# Mutating an antibody Fv against ribosomal protein uL18

Target, large ribosomal subunit protein uL18 from unclassified Candidatus Saccharibacteria: MSVTSRLARTKQQIRGDGNRPRLSVTISNAHVYAQIIDDRVGHTLVFSSSSAAGVTGSMSEKAQWVGSDIAQKAREADVARVIFDRRSRKFHGRVAAFAQAAREHGLEF

Starting Fv: VH: EVQLVESGGGLVQPGGSLRLSCAASGLKVEEGGMRWVRQAPGKGLEWVSLIEVDGTTDYADSVKGRFIISRHNSKNILYLQMNSLRAEDTAVYFCARPDLKTKKSVWGQGTAVTVSA VL: DIQLTQSPSFLSASVGDRVTITCRASQGITTVLAWYQQKPGRAPKLLIYAASRLQSGVPSRFSGSGSGTVFTLTISSLQPEDFATYYCQQKKKFPYTFGQGTKLEIK

The two are predicted to dock like this:
């Protein structure tokens, strides 16, 4: 196996100094939360919460809303490019809805 | 109080160079995105460039290859190096920091650049 | 590049009037659009981001709507201090283009 040279080249060809902010999503039983974090200093650049915003509906709808919200806040704050924290987790329906909405609203990851 | 103050504008001949400075106080230039926006006399706003937290830069097509945005973190200054200047680069140049957490976006007062023979 | 076209380019209205300014994008930008107010000799001020979200400290008489390619800024009851030029800006795709502006004059 070595698909790795092509994949590695593709994933590494772009970034500025390599301190790209991290997009993290947290899903509870009732709400969805997201942050974009500058790991260099542990600083949250933008955040979104379906709880804080009073968003109602299904968990997939909350995930879509939070994905849209975090992406638009990021773009307004001049954050276009992030690393999505996908650690061994599979894309289930809620995470997929979040990611799709975020990409749809201009966030690149 | 958060403040941005631009300087370095002036009169320059076509083909010349200028470096604009944006001195920041009450914020650190490397902890958020920073941008330059310009406005030609009597005209509308034109986005020029930005620098992201990780140092990634983007430019308007009209200035790409001629302008370089940068920052000096310890001096807390944002720069715009302008090379190969043209008459259409004549404008007031504003630096800005978007900040959705506070009650206002922070913009400087602008510095004027005139490119004329 | 995504072109933004504002209409009207010039608008004259009286204090108390409801005013609507339209921004049309040459491509879909979902809701990633901002509105700015600029008074003569001053830097622009952000009013609305994400098409409809009011920036902190902006009076509630300002509102925004729209999605895709057509967006509006509305001032529900025009005040004397609202005399300014208004710009839309898309931030969906580089370069982050502005509309040409709408100059609002108070009668």
């Amino acid at each position: 196996m070595s698909v790795t040279s092509r994949l590695a080249r593709t994933k590494q060809q772009i970034r500025g100094d390599g301190n790209r902010p991290r997009l993290s999503v947290t899903i509870s039983n009732a709400h969805v939360y997201a942050q974009i974090i500058d790991d260099r200093v542990g600083h949250t650049l933008v955040f979104s919460s379906s709880s804080a915003a009073g968003v109602t509906g299904s968990m997939s709808e909350k995930a879509q809303w939070v994905g849209s919200d975090i992406a638009q806040k990021a773009r307004e704050a001049d954050v276009a490019r992030v690393i999505f924290d996908r650690r061994s987790r599979k894309f289930h329906g809620r995470v997929a809805a979040f990611a799709q909405a975020a990409r749809e609203h201009g966030l690149e990851f | 109080e958060v403040q941005l103050v631009e300087s370095g504008g002036g009169l320059v001949q076509p083909g010349g160079s200028l470096r604009l400075s944006c001195a920041a106080s009450g914020l650190k230039v490397e902890e958020g995105g920073m941008r330059w926006v310009r406005q030609a006399p009597g005209k509308g706003l034109e986005w020029v460039s930005l620098i992201e937290v990780d140092g990634t830069t983007d430019y308007a097509d009209s200035v790409k290859g001629r302008f370089i945005i940068s920052r000096h973190n310890s001096k807390n200054i944002l720069y715009l190096q302008m090379n190969s200047l043209r008459a259409e680069d004549t404008a007031v140049y504003f630096c800005a920091r978007p900040d959705l957490k506070t009650k206002k976006s922070v913009w400087g007062q602008g510095t004027a650049v005139t490119v004329s023979a | 590049d995504i072109q933004l076209t504002q209409s009207p380019s010039f608008l004259s209205a009286s204090v108390g009037d409801r005013v609507t300014i339209t921004c049309r994008a040459s491509q879909g930008i979902t809701t990633v659009l901002a509105w700015y107010q600029q008074k003569p000799g001053r830097a622009p001020k952000l009013l609305i981001y994400a098409a409809s979200r009011l920036q902190s400290g902006v009076p509630s008489r300002f509102s925004g709507s729209g999605s895709g390619t057509v967006f509006t800024l509305t001032i529900s009851s025009l005040q004397p201090e609202d005399f300014a030029t208004y710009y839309c800006q898309q931030k969906k795709k580089f370069p982050y283009t502005f509309g040409q502006g709408t100059k609002l004059e108070i009668k």

H: and L: mark the antibody's heavy and light chains, each numbered sequentially; unprefixed residues are the target's. The site spans a helix bearing D69, Q72, R75 and E76, the following loop with D78, A80 and R81, and nearby R20, L45 and H105. All structures and outcomes here are computed predictions, and none has been checked by experiment.

Each design mutates the incumbent, the best design so far, and is compared with it.

## Design 1: H:V53M + L:R53N

Problem: In CDR-H2, H:V53 rests against L45; in CDR-L2, L:R53 forms a salt bridge with D69. Is this pair likely to harm binding?

Solution: Yes, the predicted harm is large, and no reliable binding arrangement emerges. The lost charge pair or the longer methionine could be responsible.

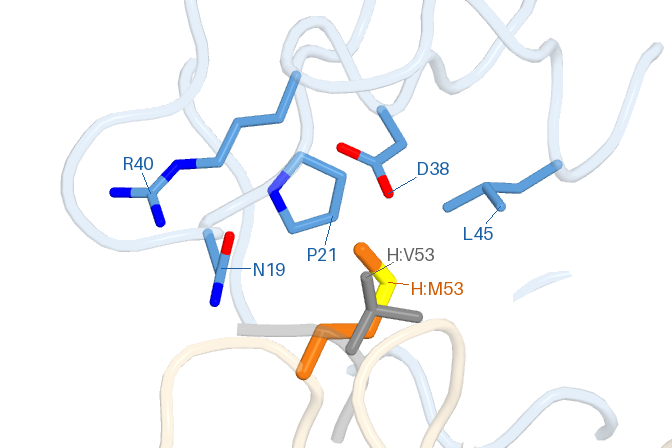
H:V53M near P21 and L45, with the old side chain gray, the new one orange and target residues blue. Here and below, any dashes link polar atoms that lie close in one sampled model; the text counts only contacts that most of the models share.

## Design 2: H:T56E

Problem: H:T56 lies against R81. Rate its predicted effect as glutamate: helps, hurts, or neutral?

Solution: It hurts badly, leaving the placement uncertain. Despite the nearby arginine, a longer acid may fit poorly among H:E52, H:D54 and H:D58.

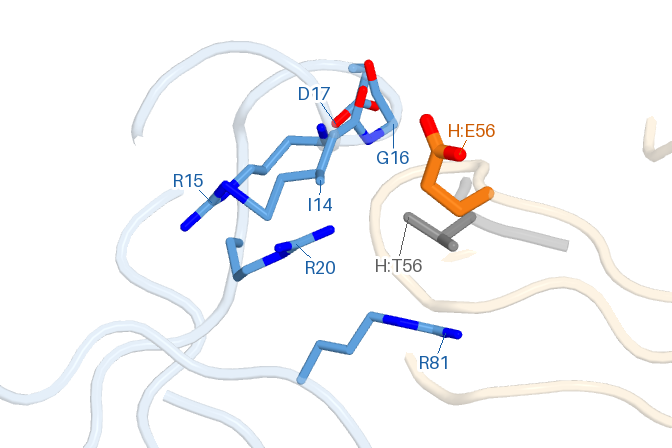
H:T56E laid onto the earlier design's pose, near R20 and R81.

## Design 3: H:R35N

Problem: In CDR-H1, H:R35 pairs with D78 and hydrogen-bonds to the E76 backbone. Is predicted binding gained or reduced with asparagine?

Solution: Greatly reduced, with no dependable model of the complex. Short, neutral asparagine presumably cannot replace the salt bridge.

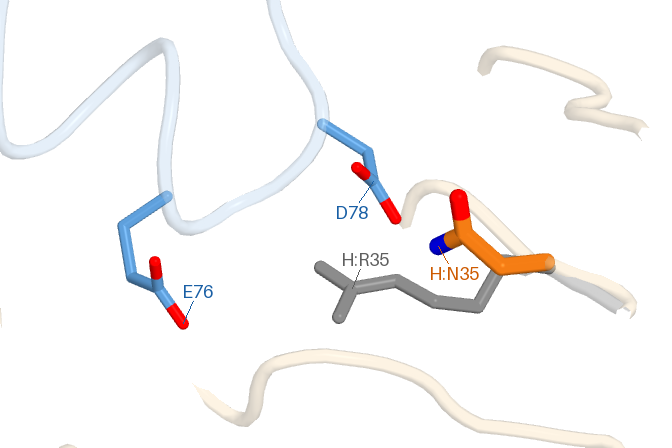
H:R35N laid onto the earlier design's pose, near E76 and D78.

## Design 4: H:V53I + H:P98K

Problem: H:V53 touches L45, and H:P98 in CDR-H3 touches E76, A77 and D78. Does this pair sacrifice predicted binding strength?

Solution: No, strength improves, and this becomes the incumbent. H:I53 reaches P21 as well as L45, H:K98 lies against E76 and A77, and H:E52 engages A80 and R81 more closely. Fuller hydrophobic packing may help, but neither mutation is tested alone.

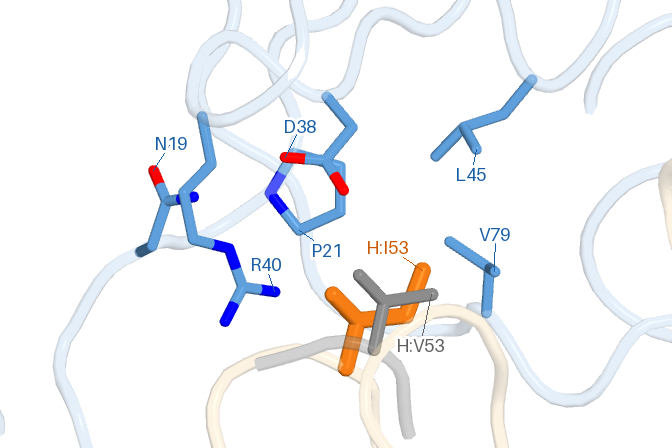
H:V53I near P21, L45 and V79.

## Design 5: L:F94E

Problem: In CDR-L3, L:F94 sits against A80 and R81. Assuming the glutamate variant were built, would it be expected to beat the incumbent?

Solution: Probably not; they would be about even. Salt bridges to R75 and R81 form, but the nearby E108 and the loss of the H:D58 bridge to R81 may offset them.

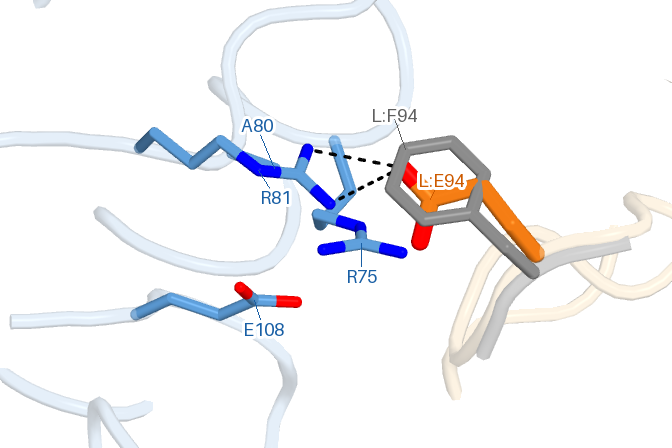
L:F94E near R75, R81 and E108.

## Design 6: H:T56F + L:K92Q

Problem: H:T56 now hydrogen-bonds to R20 besides touching R81. L:K92 bonds to R75 through its own backbone, and to the E104 backbone. Is this pair likely to harm binding?

Solution: Yes, likely harmful. L:Q92 keeps both bonds, whereas H:F56 loses R20, and the H:E52 and H:D58 salt bridges to R81 disappear. The bulky ring is the likelier cause, though it is not isolated.

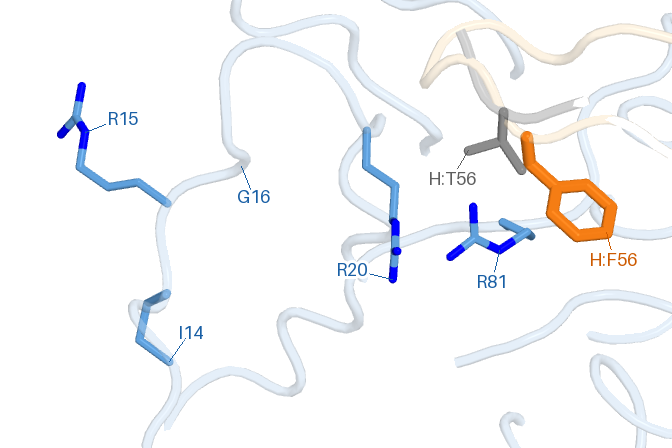
H:T56F near R20 and R81.

## Design 7: H:L50F + H:E52H

Problem: H:L50 grazes D78, while H:E52 pairs with R81 and bonds to the A80 and R81 backbone. Rate the predicted effect: helps, hurts, or neutral?

Solution: Neutral. H:F50 rests on D78 and H:H52 hydrogen-bonds to R81, perhaps compensating for the lost salt bridge.

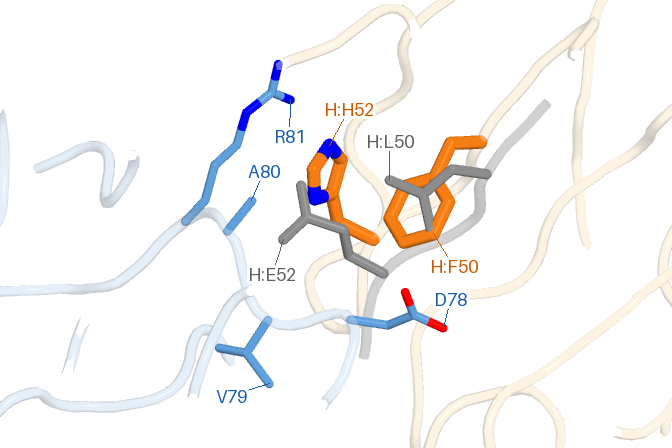
H:L50F + H:E52H near D78, A80 and R81.

## Design 8: H:E52L + H:D54Q

Problem: H:E52 pairs with R81; H:D54 pairs with R20 and touches D17 and N19. Is predicted binding gained or reduced?

Solution: Reduced. H:L52 touches D78 instead, and H:Q54 bonds to the N19 backbone. These probably repay too little for two lost salt bridges.

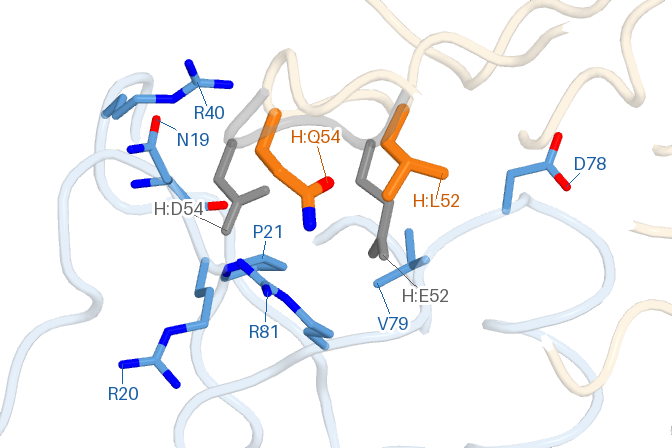
H:E52L + H:D54Q near N19, R20, D78 and R81.

## Design 9: H:G33L

Problem: In CDR-H1, H:G33 only brushes A77 and D78. Does leucine here sacrifice predicted binding strength?

Solution: Yes, a great deal. It presses against D78, the binder shifts, and H:E52 loses its backbone partners at A80 and R81. The space seems too tight for leucine.

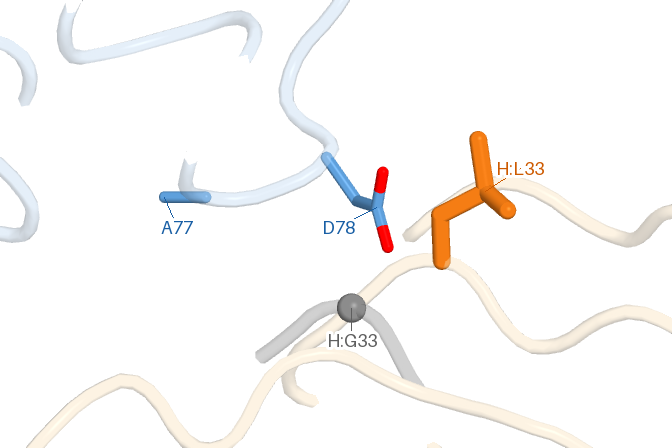
H:G33L near A77 and D78.

## Design 10: L:Y96W

Problem: In CDR-L3, L:Y96 lies against R75 and hydrogen-bonds to it. If built, would the tryptophan variant be expected to beat the incumbent?

Solution: Probably not; they would roughly tie. Tryptophan keeps the packing without the hydrogen bond, suggesting that the tyrosine hydroxyl is dispensable.

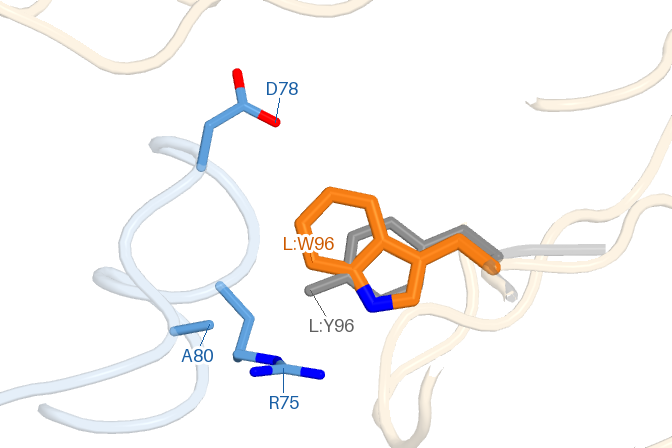
L:Y96W near R75, D78 and A80.

## Design 11: L:K92L

Problem: L:K92 makes hydrogen bonds with R75 and the E104 backbone. Is leucine likely to harm binding?

Solution: No, likely beneficial, and this becomes the incumbent. Both bonds vanish from this model, but leucine settles against H105. Nonpolar contact with that ring appears to be worth more.

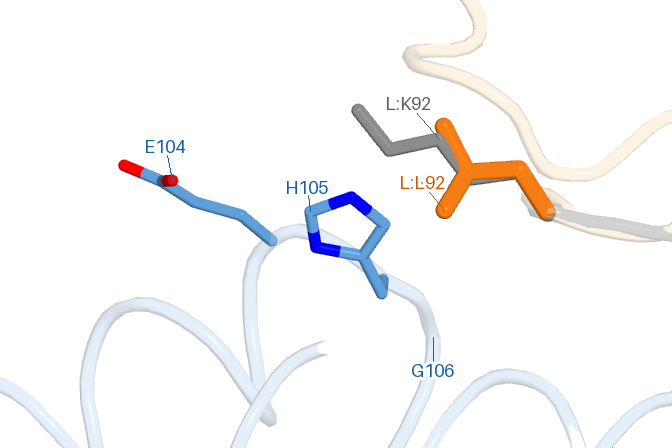
L:K92L near E104, H105 and G106, with the old binder laid onto the new pose.

## Design 12: H:G55N + H:T56F

Problem: H:G55 skims I14, G16 and D17; H:T56 bonds to R20 and touches R81. Rate the predicted effect: helps, hurts, or neutral?

Solution: It hurts. H:N55 hardly reaches N19, and H:F56 loses R20. Although H:D54 gains a salt bridge to R81, H:E52 and H:D58 lose theirs, as in design 6. The repetition casts suspicion on phenylalanine.

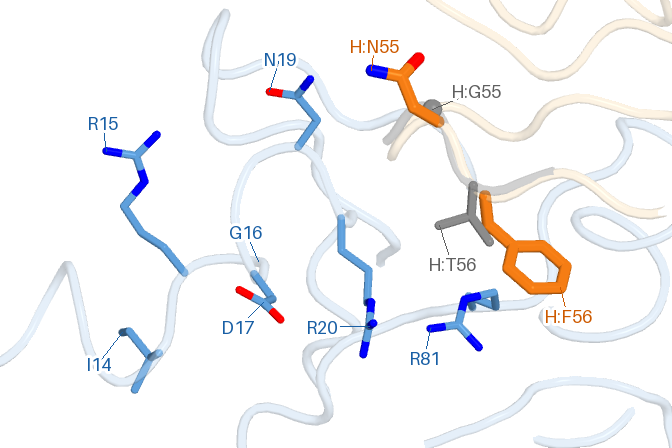
H:G55N + H:T56F near N19, R20 and R81.

## Design 13: L:Y49M + L:R53K

Problem: Framework residue L:Y49 rests on E76, and L:R53 pairs with D69. Is predicted binding gained or reduced?

Solution: Reduced. L:M49 touches K73 and E76, and L:K53 keeps the salt bridge, so the contacts offer no clear explanation.

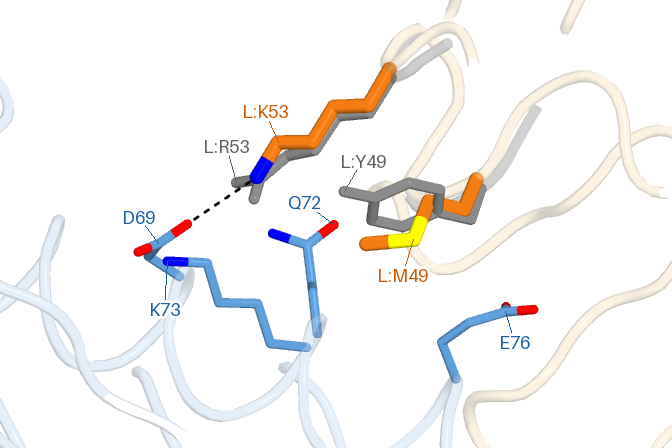
L:Y49M + L:R53K near D69, K73 and E76.

## Design 14: H:T56A + L:Y49D

Problem: H:T56 contacts R20 and R81, and L:Y49 contacts E76. Does this pair sacrifice predicted binding strength?

Solution: Yes, strength falls. H:A56 still touches R81 but cannot bond to R20, and L:D49 puts a negative charge beside E76. Either could account for the loss.

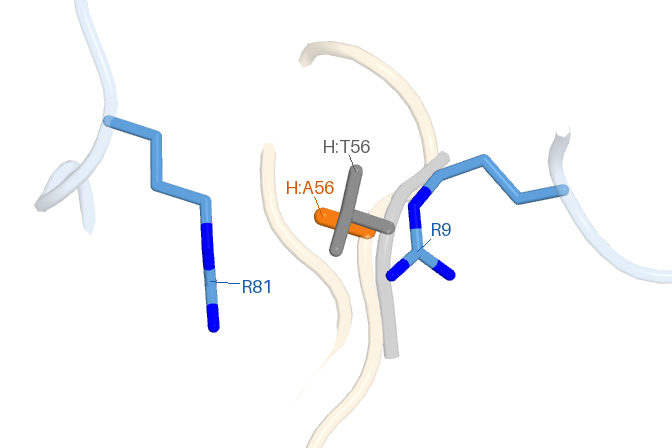
H:T56A near R9 and R81, with the old binder laid onto the new pose.

## Design 15: H:G33S + H:T56S

Problem: H:G33 sits at the edge of A77 and D78, while H:T56 meets R20 and R81. If built, would the double serine variant be expected to beat the incumbent?

Solution: Probably not; they would be about level. H:S33 bonds to the D78 backbone, and H:S56 preserves both of threonine's contacts. Small hydroxyl side chains apparently fit both positions.

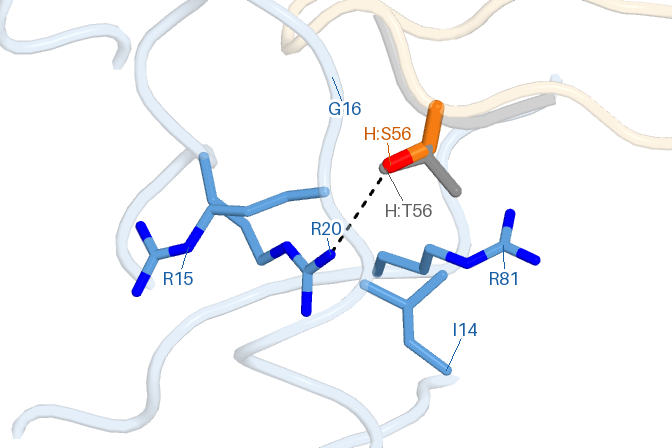
H:T56S near R20 and R81.

## Design 16: H:S105D + L:Y96E

Problem: H:S105 in CDR-H3 has no lasting target contact, and L:Y96 packs against and bonds to R75. Is this pair likely to harm binding?

Solution: No, likely beneficial, and this becomes the incumbent. L:E96 forms a salt bridge with R75, and L:F94 regains contact with A80 and R81. These gains may outweigh placing L:E96 near D78 and H:D105 near E76, but the two mutations' shares are unknown.

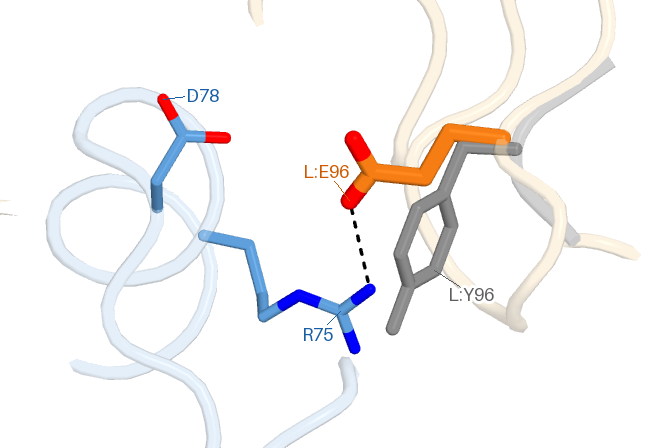
L:Y96E near R75 and D78.

## The resulting antibody

The best design overall: VH: EVQLVESGGGLVQPGGSLRLSCAASGLKVEEGGMRWVRQAPGKGLEWVSLIEIDGTTDYADSVKGRFIISRHNSKNILYLQMNSLRAEDTAVYFCARKDLKTKKDVWGQGTAVTVSA VL: DIQLTQSPSFLSASVGDRVTITCRASQGITTVLAWYQQKPGRAPKLLIYAASRLQSGVPSRFSGSGSGTVFTLTISSLQPEDFATYYCQQKLKFPETFGQGTKLEIK

It carries H:V53I + H:P98K + H:S105D + L:K92L + L:Y96E. Its modelled interface is confident, and its predicted binding is far better than that of the starting Fv.

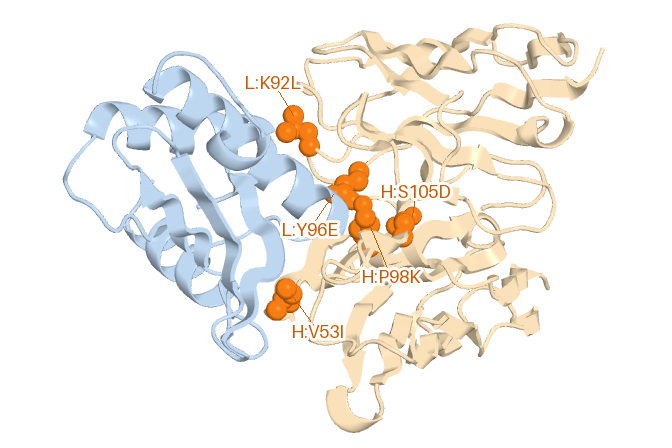
The final complex, with the target pale blue, the binder pale orange and side chains that differ from the start as orange spheres.

## What this target wants

The predictions favor charge partners for the target's exposed side chains: H:R35 for D78, L:R53 for D69, and the acids H:E52, H:D54 and H:D58 for R20 and R81. R75 accepts an aromatic ring or glutamate at L:96, with glutamate appearing in the best design.

They also favor branched hydrophobic residues at the edges: leucine at L:92 against H105 and, with less direct evidence, isoleucine at H:53 against P21 and L45. H:56 appears to need threonine or serine, and H:33 glycine or serine. Tyrosine is the safest choice at L:49, since both replacements occur in designs predicted to be weaker.

The changes to avoid, according to the predictions, are bulk at H:33, glutamate or phenylalanine at H:56, asparagine at H:35, and removing the H:52 and H:54 acids together. An acid near an arginine needs judging in context: on its own it is predicted to be neutral at L:94 and very damaging at H:56.